# Antibody Fv substitutions against a *Myroides* T9SS sorting domain protein

A loop proline, set between a leucine and a glycine, marked the binding site on the T9SS type A sorting domain-containing protein of *Myroides* sp. WP-1. Tyrosines and charged side chains lay nearby. All structures and binding effects described here were computed rather than measured.

Target sequence: MCLAYDLSGNYIGLKNCDAPLSSRSFAMDQFEADSDEEPTRELTLEEMKDFIKVYPNPTDGIFNVVFEEEIHGKIYKVEVFNPNGGLIRSKDLLPGESSTTFNISGYPVGIYILKFTLYTSDFININLIKK

Starting Fv: VH: DVQLQESGPSLVKPSQTLSLTCSVTGDSVSRGPWSWIRKFPGNRLEYMGYVNDEGDAYYNPSLKSRISITRDTSKNQYYLDLNSVTTEDTATYYCANFLLQYWGQGTLVTVSA VL: DIVLTQSPATLSVTPGNSVSLSCRASQSVLKLLHWYQQKSHESPRLLIKYATIRASGIPSRFSGSGSGTDFTLSINSVETEDFGMYFCQQFYSSVFTFGGGTKLEIK

Predicted starting complex, target first:
């Protein structure tokens, strides 16, 4: 149920898809049940990270961020930080947006941090290697 | 847990500005976008707009020239101002988080001469 | 604006029976659709988020299905506390819109 993809250095992280309680209930436990389409529940931050694809990574400066279906509508903002912690790019996302592109070609080589802020104010970091 | 509470006058005269406050507890107004919604008599709901984590506001085009949404992060509050009201603005007004998962109790505002 | 059309406008049901409520969008909203219940004099209560995910504390007799333009809220074995208004709401576009509602009432 939890899909993880390796795109250009995205983690195939994995996940604890704690299905909220799918239909394995009995007698007094069938609250989980369901009808199913597979049981649908909240993803953890670690599980959500698996559905953010950043490529190419390493990059020469231009890279794409793609959000897979499982996390559509959950990411509010993407920010790029340089190795010294300075913010160099920021984009707000509408719930219906499933991808965006960045260009940091003019910036020094190093490890940059992509910070994905959710509408819940939680965040996910992904490292980006700039050559 | 996030809680939201609307406050403000229940009666406003035509042509005046309707001003409401949303007090937020359990989260910070500075952390994300926060919404205003209204429900007209007859059960029609209308999304009015939001203020984002940087203080910028985004408005339903139907209200753009009349609406202002602002915030005060030191009081953990955000605000709705709707100017030049008419009787058609009579509604129950709600504040909520951006994706409308947590709602205030609602406050009825009547616009009447 | 994305128009959400809910049907039927009113649904009369005997407690214990099951019902399905429809919401149709004028264009695809993916799964970016919520379902709410609203009883008299209360604020809306989130039932189903992202078309299919039950919100915290919502009984398992409520379920949601669909994606794109056609969405269904199902209530299995309706209970007396379930009577009231039900709304769908899309958040795909920047102008969130709501359906006109379905009133669920006792038969």
């Amino acid at each position: 149920m939890c899909l993880a993809y390796d795109l250009s250095g995205n983690y195939i992280g994995l996940k604890n898809c704690d299905a909220p309680l799918s239909s394995r209930s009995f007698a007094m436990d069938q609250f989980e049940a369901d009808s199913d389409e597979e049981p649908t529940r909240e993803l953890t931050l670690e599980e959500m990270k698996d559905f953010i694809k950043v490529y190419p990574n390493p990059t020469d400066g231009i890279f794409n961020v793609v959000f897979e279906e499982e996390i559509h509508g959950k990411i509010y903002k993407v920010e790029v930080f340089n190795p010294n912690g300075g913010l160099i790019r920021s984009k707000d996302l509408l719930p219906g947006e499933s991808s965006t592109t960045f260009n940091i070609s003019g910036y020094p080589v190093g490890i940059y941090i992509l910070k994905f802020t959710l509408y819940t104010s939680d965040f996910i970091n992904i490292n980006l290697i700039k050559k | 847990d996030v809680q939201l509470q609307e406050s403000g006058p229940s009666l406003v005269k035509p042509s005046q500005t309707l001003s409401l406050t949303c007090s937020v507890t359990g989260d910070s107004v500075s952390r994300g976008p926060w919404s205003w919604i209204r429900k007209f008599p007859g059960n029609r709901l209308e999304y009015m707009g939001y203020v984002n984590d940087e203080g910028d506001a985004y408005y339903n085009p139907s209200l753009k020239s009349r609406i202002s949404i602002t915030r005060d992060t030191s009081k953990n509050q955000y605000y709705l101002d709707l100017n030049s009201v008419t009787t058609e603005d009579t509604a129950t007004y709600y504040c909520a988080n951006f994706l409308l998962q947590y709602w205030g109790q609602g406050t009825l505002v009547t616009v009447s001469a | 604006d994305i128009v959400l059309t809910q049907s039927p406008a009113t649904l009369s049901v005997t407690p214990g029976n099951s019902v399905s409520l429809s919401c149709r969008a004028s264009q695809s909203v993916l799964k970016l659709l919520h379902w709410y219940q609203q009883k008299s004099h209360e604020s809306p209560r989130l039932l189903i988020k992202y078309a299919t995910i039950r919100a915290s504390g919502i009984p398992s007799r409520f379920s949601g299905s669909g994606s794109g333009t056609d969405f269904t809220l199902s209530i299995n074995s309706v209970e007396t506390e379930d009577f009231g208004m039900y709304f769908c709401q899309q958040f795909y576009s920047s102008v969130f819109t709501f359906g006109g509602g379905t009133k669920l009432e006792i038969k």

Binder residues carry HC (heavy chain) or LC (light chain), numbered sequentially along each chain; unprefixed residues belong to the target. Each candidate was built on and compared with the baseline, the best design up to that point.

## The K77 strand and the G73 loop

HC E54W + HC Y58F + LC Y50T was predicted to be strongly deleterious, and no reliable complex emerged. HC E54 had formed a salt bridge with K77, albeit near the like-charged D92, while HC Y58 had no stable contact. LC Y50 had hydrogen-bonded to the G73 backbone and rested against G73 and K74. Losing either the charge pair or the tyrosine ring could have been responsible.

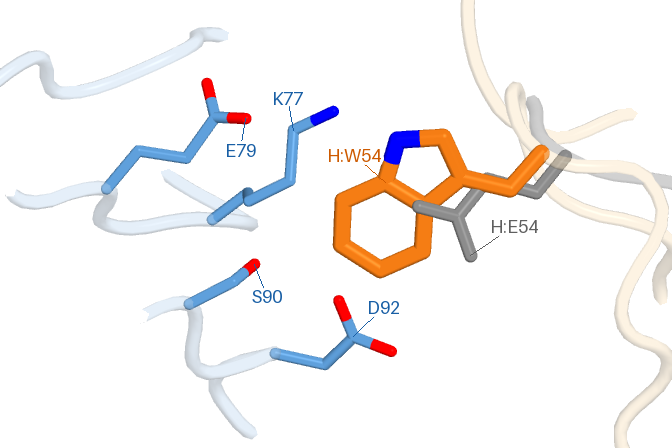
HC E54W near target K77, E79, S90 and D92, with the old side chain gray, the new one orange and target residues blue. Only one of the repeated predictions is pictured each time, with dashes for its possible hydrogen bonds; some don't hold up in repeat predictions, and the text doesn't count them.

A strongly deleterious effect was also predicted for HC P33Y + LC T52R + LC Y92N, whose placement was uncertain. HC P33 had lain against Y76, where a bulky tyrosine might not fit. LC T52 had only grazed T40, and LC Y92 had engaged G96 through packing and a backbone hydrogen bond.

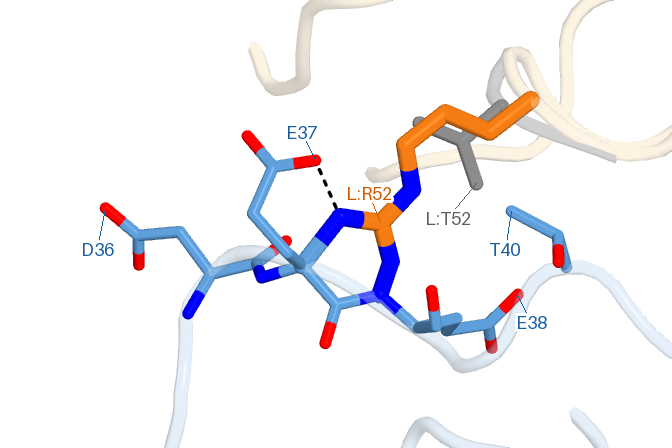
LC T52R near target D36, E37, E38 and T40.

HC F98V + LC Y50R + LC T52V was predicted to be strongly deleterious and gave no dependable pose. It removed the HC F98 ring from P95 and Y119 and the LC Y50 ring from G73 and K74, besides altering the marginal LC T52. Their separate effects were unresolved.

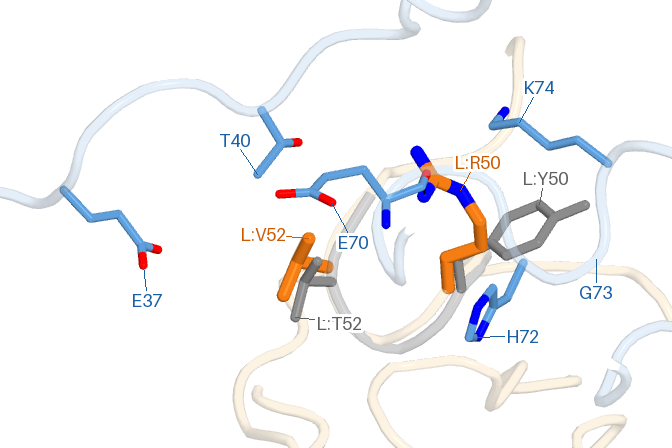
LC Y50R + LC T52V near target E37, T40, E70, H72, G73 and K74.

## Around Y76 and Y119

HC G32L + HC D53S + LC L30Y was predicted to be beneficial and became the baseline, with a shifted pose. Where glycine had made no stable contact, HC L32 packed against Y76, Y119 and S121. HC S53 kept the aspartate's packing and hydrogen bonds with Y76, and exchanged its K77 salt bridge for a hydrogen bond. LC Y30 lost the leucine's contact with H72. The added nonpolar surface at HC L32 plausibly helped, although it was not tested alone.

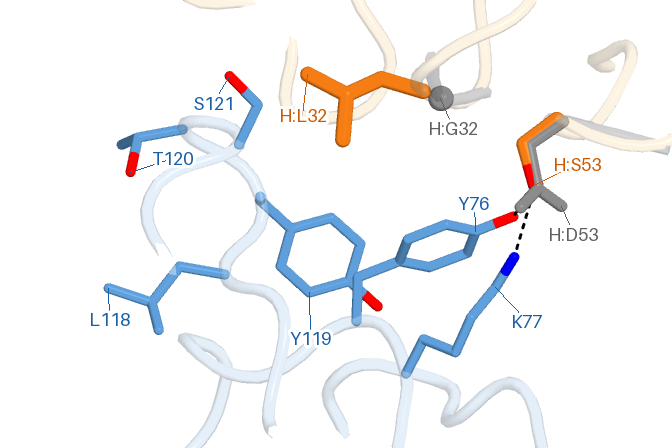
HC D53S + HC G32L near target Y76, K77, Y119 and S121, with the old binder overlaid on the new pose.

For HC N52D + HC S53Y + LC T52N, the prediction was strongly deleterious, with no well-defined complex. HC N52 had hydrogen-bonded to D92, which an aspartate would probably repel. Tyrosine may also have crowded the spot where HC S53 bonded to Y76 and K77. LC T52 had merely brushed P39 and T40.

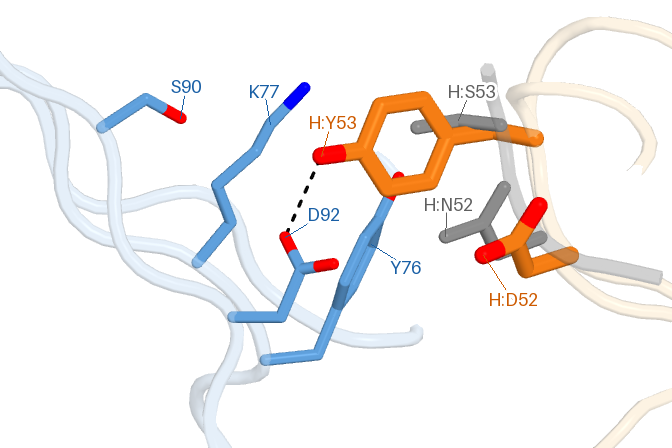
HC S53Y + HC N52D near target Y76, K77, S90 and D92.

HC D27E + HC F98Y + LC I53S was predicted to be beneficial and was carried forward. HC E27 gained a hydrogen bond to S121, perhaps through its longer reach, and HC Y98 preserved the packing on P95 and Y119. LC S53 gave up the isoleucine's contacts with T40 and E42. As the pose moved, LC Y30 met H72 and HC L32 left Y76.

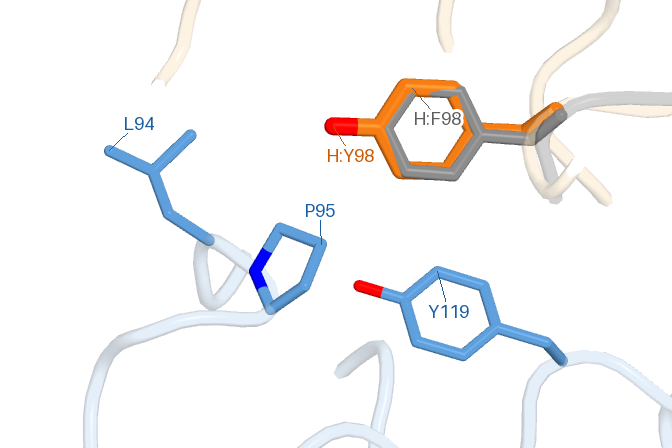
HC F98Y near target L94, P95 and Y119.

## The P95–G96 loop and its neighbors

HC L99M + LC Y50F + LC F91Q was predicted to be strongly deleterious, and the Fv could not be placed reliably. HC L99 had packed on Y119 and LC F91 on P95, a nonpolar surface probably less suited to glutamine. LC Y50F kept the ring but removed the hydroxyl, the likely donor to the G73 backbone.

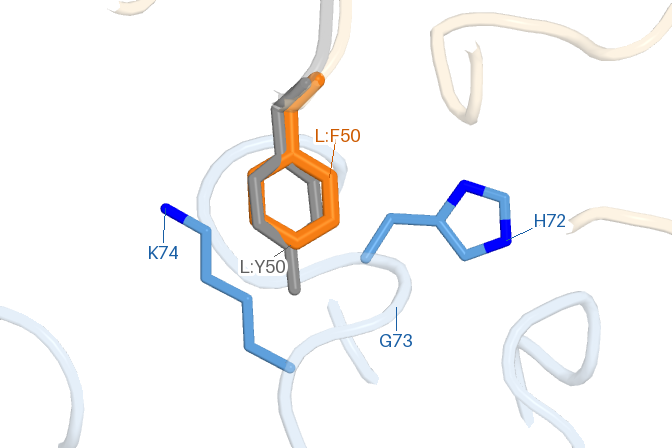
LC Y50F near target H72, G73 and K74, with the variant overlaid on the baseline pose.

The prediction for HC Y98G + LC Y30W + LC Y92F was beneficial, making it the baseline. LC W30 extended the tyrosine's H72 contact to G96 and S98. LC F92 still packed on G96 and restored a backbone hydrogen bond that the previous baseline lacked. In the shifted pose, HC G98 gave up P95 and Y119, and LC F96 also left P95. The broad tryptophan ring may have helped offset these losses; an aromatic at HC 98 was evidently dispensable in this combination.

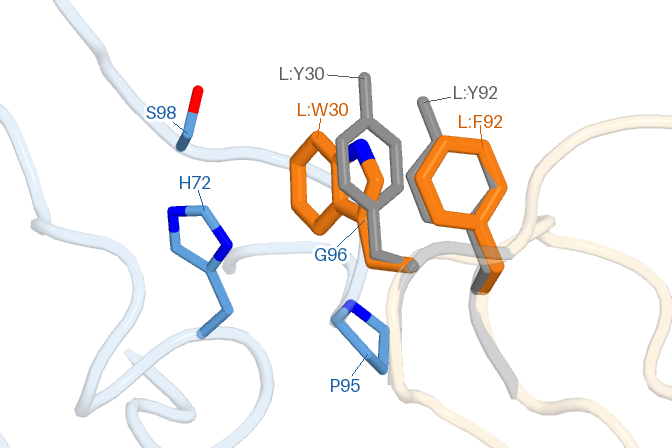
LC Y30W + LC Y92F near target H72, P95, G96 and S98, with the old binder overlaid on the new pose.

## The Y5–L7 segment and the central tyrosines

HC N52E + HC Y59S + LC F91R was predicted to be strongly deleterious, leaving the binding mode undetermined. Glutamate, like aspartate earlier, put a negative charge on the partner of D92, and arginine replaced the ring against P95. HC Y59 had made backbone hydrogen bonds with Y5 and L7 and packed on I12. Serine could in principle keep those bonds, but would cover less of I12.

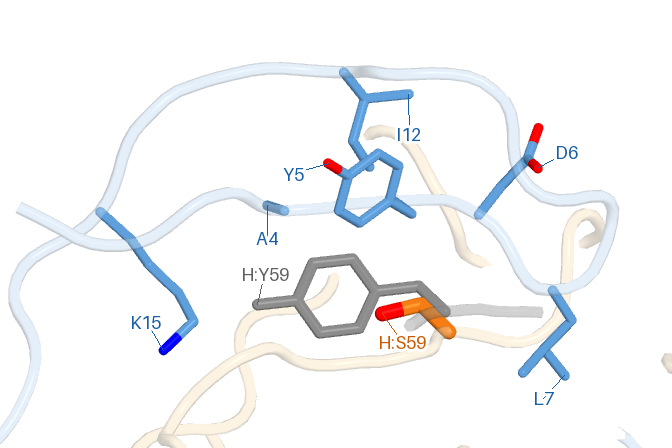
HC Y59S near target Y5, D6, L7 and I12, with the variant overlaid on the baseline pose.

With HC S53V + HC L99V + LC W30T, the predicted effect was strongly deleterious and no credible pose remained. Valine lacked the HC S53 hydroxyl for bonding beside Y76 and K77. The other substitutions shortened the side chains that had reached Y119 (HC L99) and H72, G96 and S98 (LC W30), possibly leaving gaps.

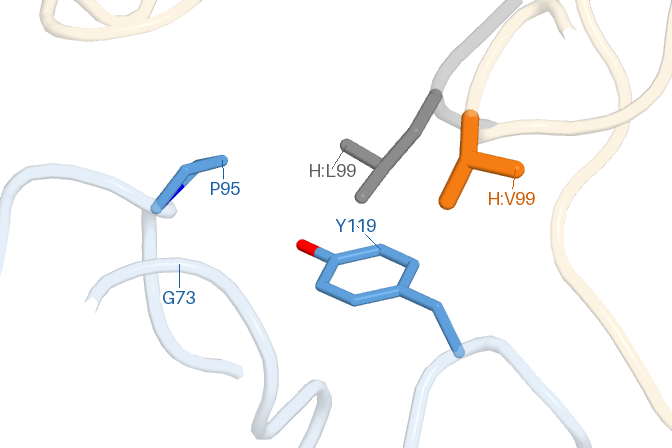
HC L99V near target G73, P95 and Y119, with the variant overlaid on the baseline pose.

HC L32I + HC Y59R + LC F91L was predicted to be strongly deleterious. HC I32 retained the contacts with Y119 and S121, but HC R59 lost those with Y5, L7 and I12, and LC L91 scarcely reached P95. The pose shifted, and LC L32 left G73. A new hydrogen bond from HC R31 to the S121 backbone and renewed LC F96 packing on P95 apparently failed to make up for the two missing rings.

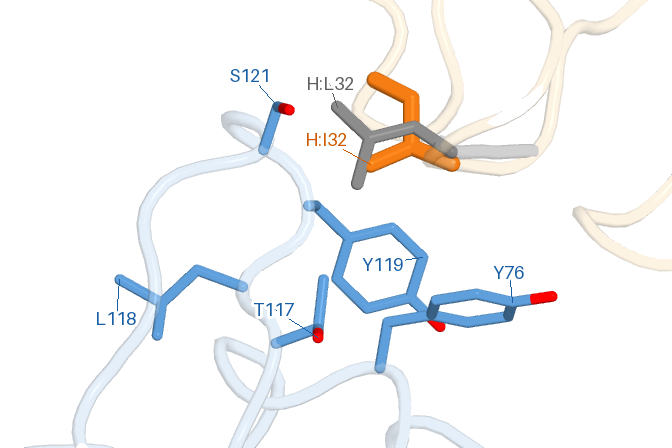
HC L32I near target Y76, Y119 and S121, with the old binder overlaid on the new pose.

## The K15 edge and the light-chain loops

HC S28N + HC A57T + LC R54Y was predicted to be deleterious. HC 28 and LC 54 had no stable target contact before or after. The pose moved and HC T57 lost the alanine's packing on K15, suggesting that a branched side chain fitted less well there.

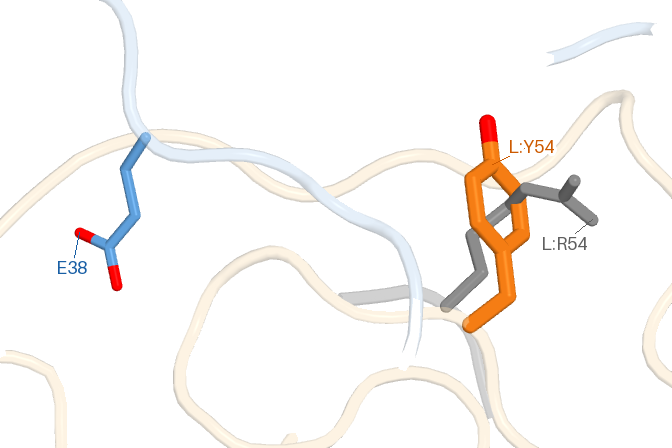
LC R54Y near target E38.

A strongly deleterious outcome was predicted for HC Y58F + LC Y50N + LC S94N, with no trustworthy complex. HC Y58 had only skimmed Y5, D6 and L7, whereas LC S94 had hydrogen-bonded to the L7 backbone and packed on L94. Asparagine could donate hydrogen bonds, but probably matched neither the compact serine nor the reach of LC Y50 across G73 and K74.

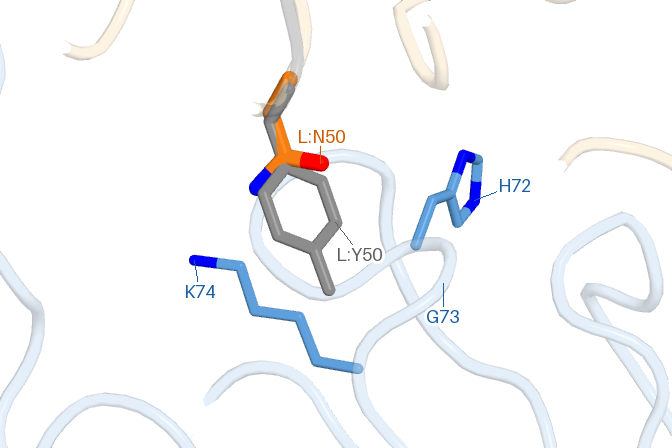
LC Y50N near target H72, G73 and K74, with the variant overlaid on the baseline pose.

HC G55Q + HC D56L + LC F92E was predicted to be strongly deleterious. The HC substitutions lost faint contacts with K15 and, for HC G55, C17. LC E92 lost the backbone hydrogen bond to G96 and made only glancing contact with it. In the altered pose, LC W30 left G96 and S98, and LC L32 left G73, suggesting that the LC F92 ring had helped seat its neighbors.

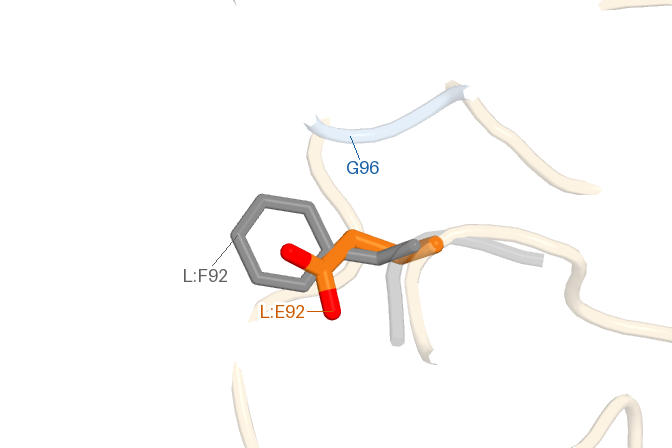
LC F92E near target G96.

## The complete interface

The best design carried HC D27E + HC G32L + HC D53S + HC F98G + LC L30W + LC I53S + LC Y92F. Its interface was modelled with confidence, and it was predicted to be far better than the starting Fv.

Final Fv: VH: DVQLQESGPSLVKPSQTLSLTCSVTGESVSRLPWSWIRKFPGNRLEYMGYVNSEGDAYYNPSLKSRISITRDTSKNQYYLDLNSVTTEDTATYYCANGLLQYWGQGTLVTVSA VL: DIVLTQSPATLSVTPGNSVSLSCRASQSVWKLLHWYQQKSHESPRLLIKYATSRASGIPSRFSGSGSGTDFTLSINSVETEDFGMYFCQQFFSSVFTFGGGTKLEIK

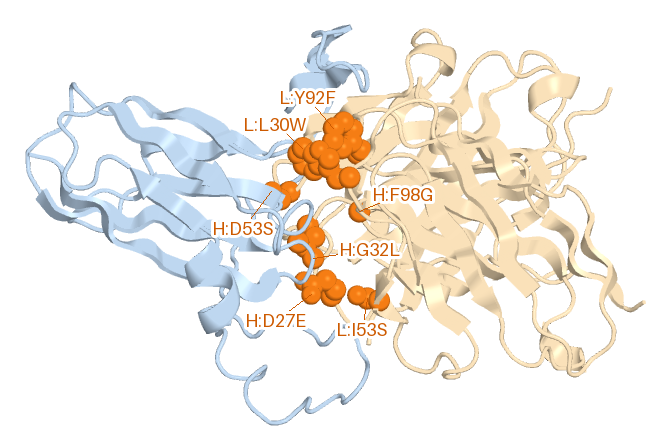
The final complex, with the target pale blue, the binder pale orange and side chains differing from the start as orange spheres.

Because substitutions were always combined, the preferences at individual positions remained inferences. The predictions favored aromatics along the target loops: LC W30 at H72, G96 and S98, LC Y50 at G73 and K74, LC F91 at P95 and LC F92 at G96. They favored nonpolar packing on Y119 by HC L32, HC P33 and HC L99, and the HC Y59 ring on I12 with its backbone bonded to Y5 and L7. The preferred polar partners were a neutral amide at HC N52 for D92, small hydroxyl side chains at HC S53 for Y76 and K77 and at LC S94 for L7, and glutamates at HC E54 for K77 and HC E27 for S121. LC K49 paired with E42.

The predictions disfavored combinations that placed an acid at HC 52, a larger nonpolar or aromatic side chain at HC 53 or a non-aromatic residue at LC 92, as well as every one that replaced LC Y50, LC F91, HC Y59 or HC L99.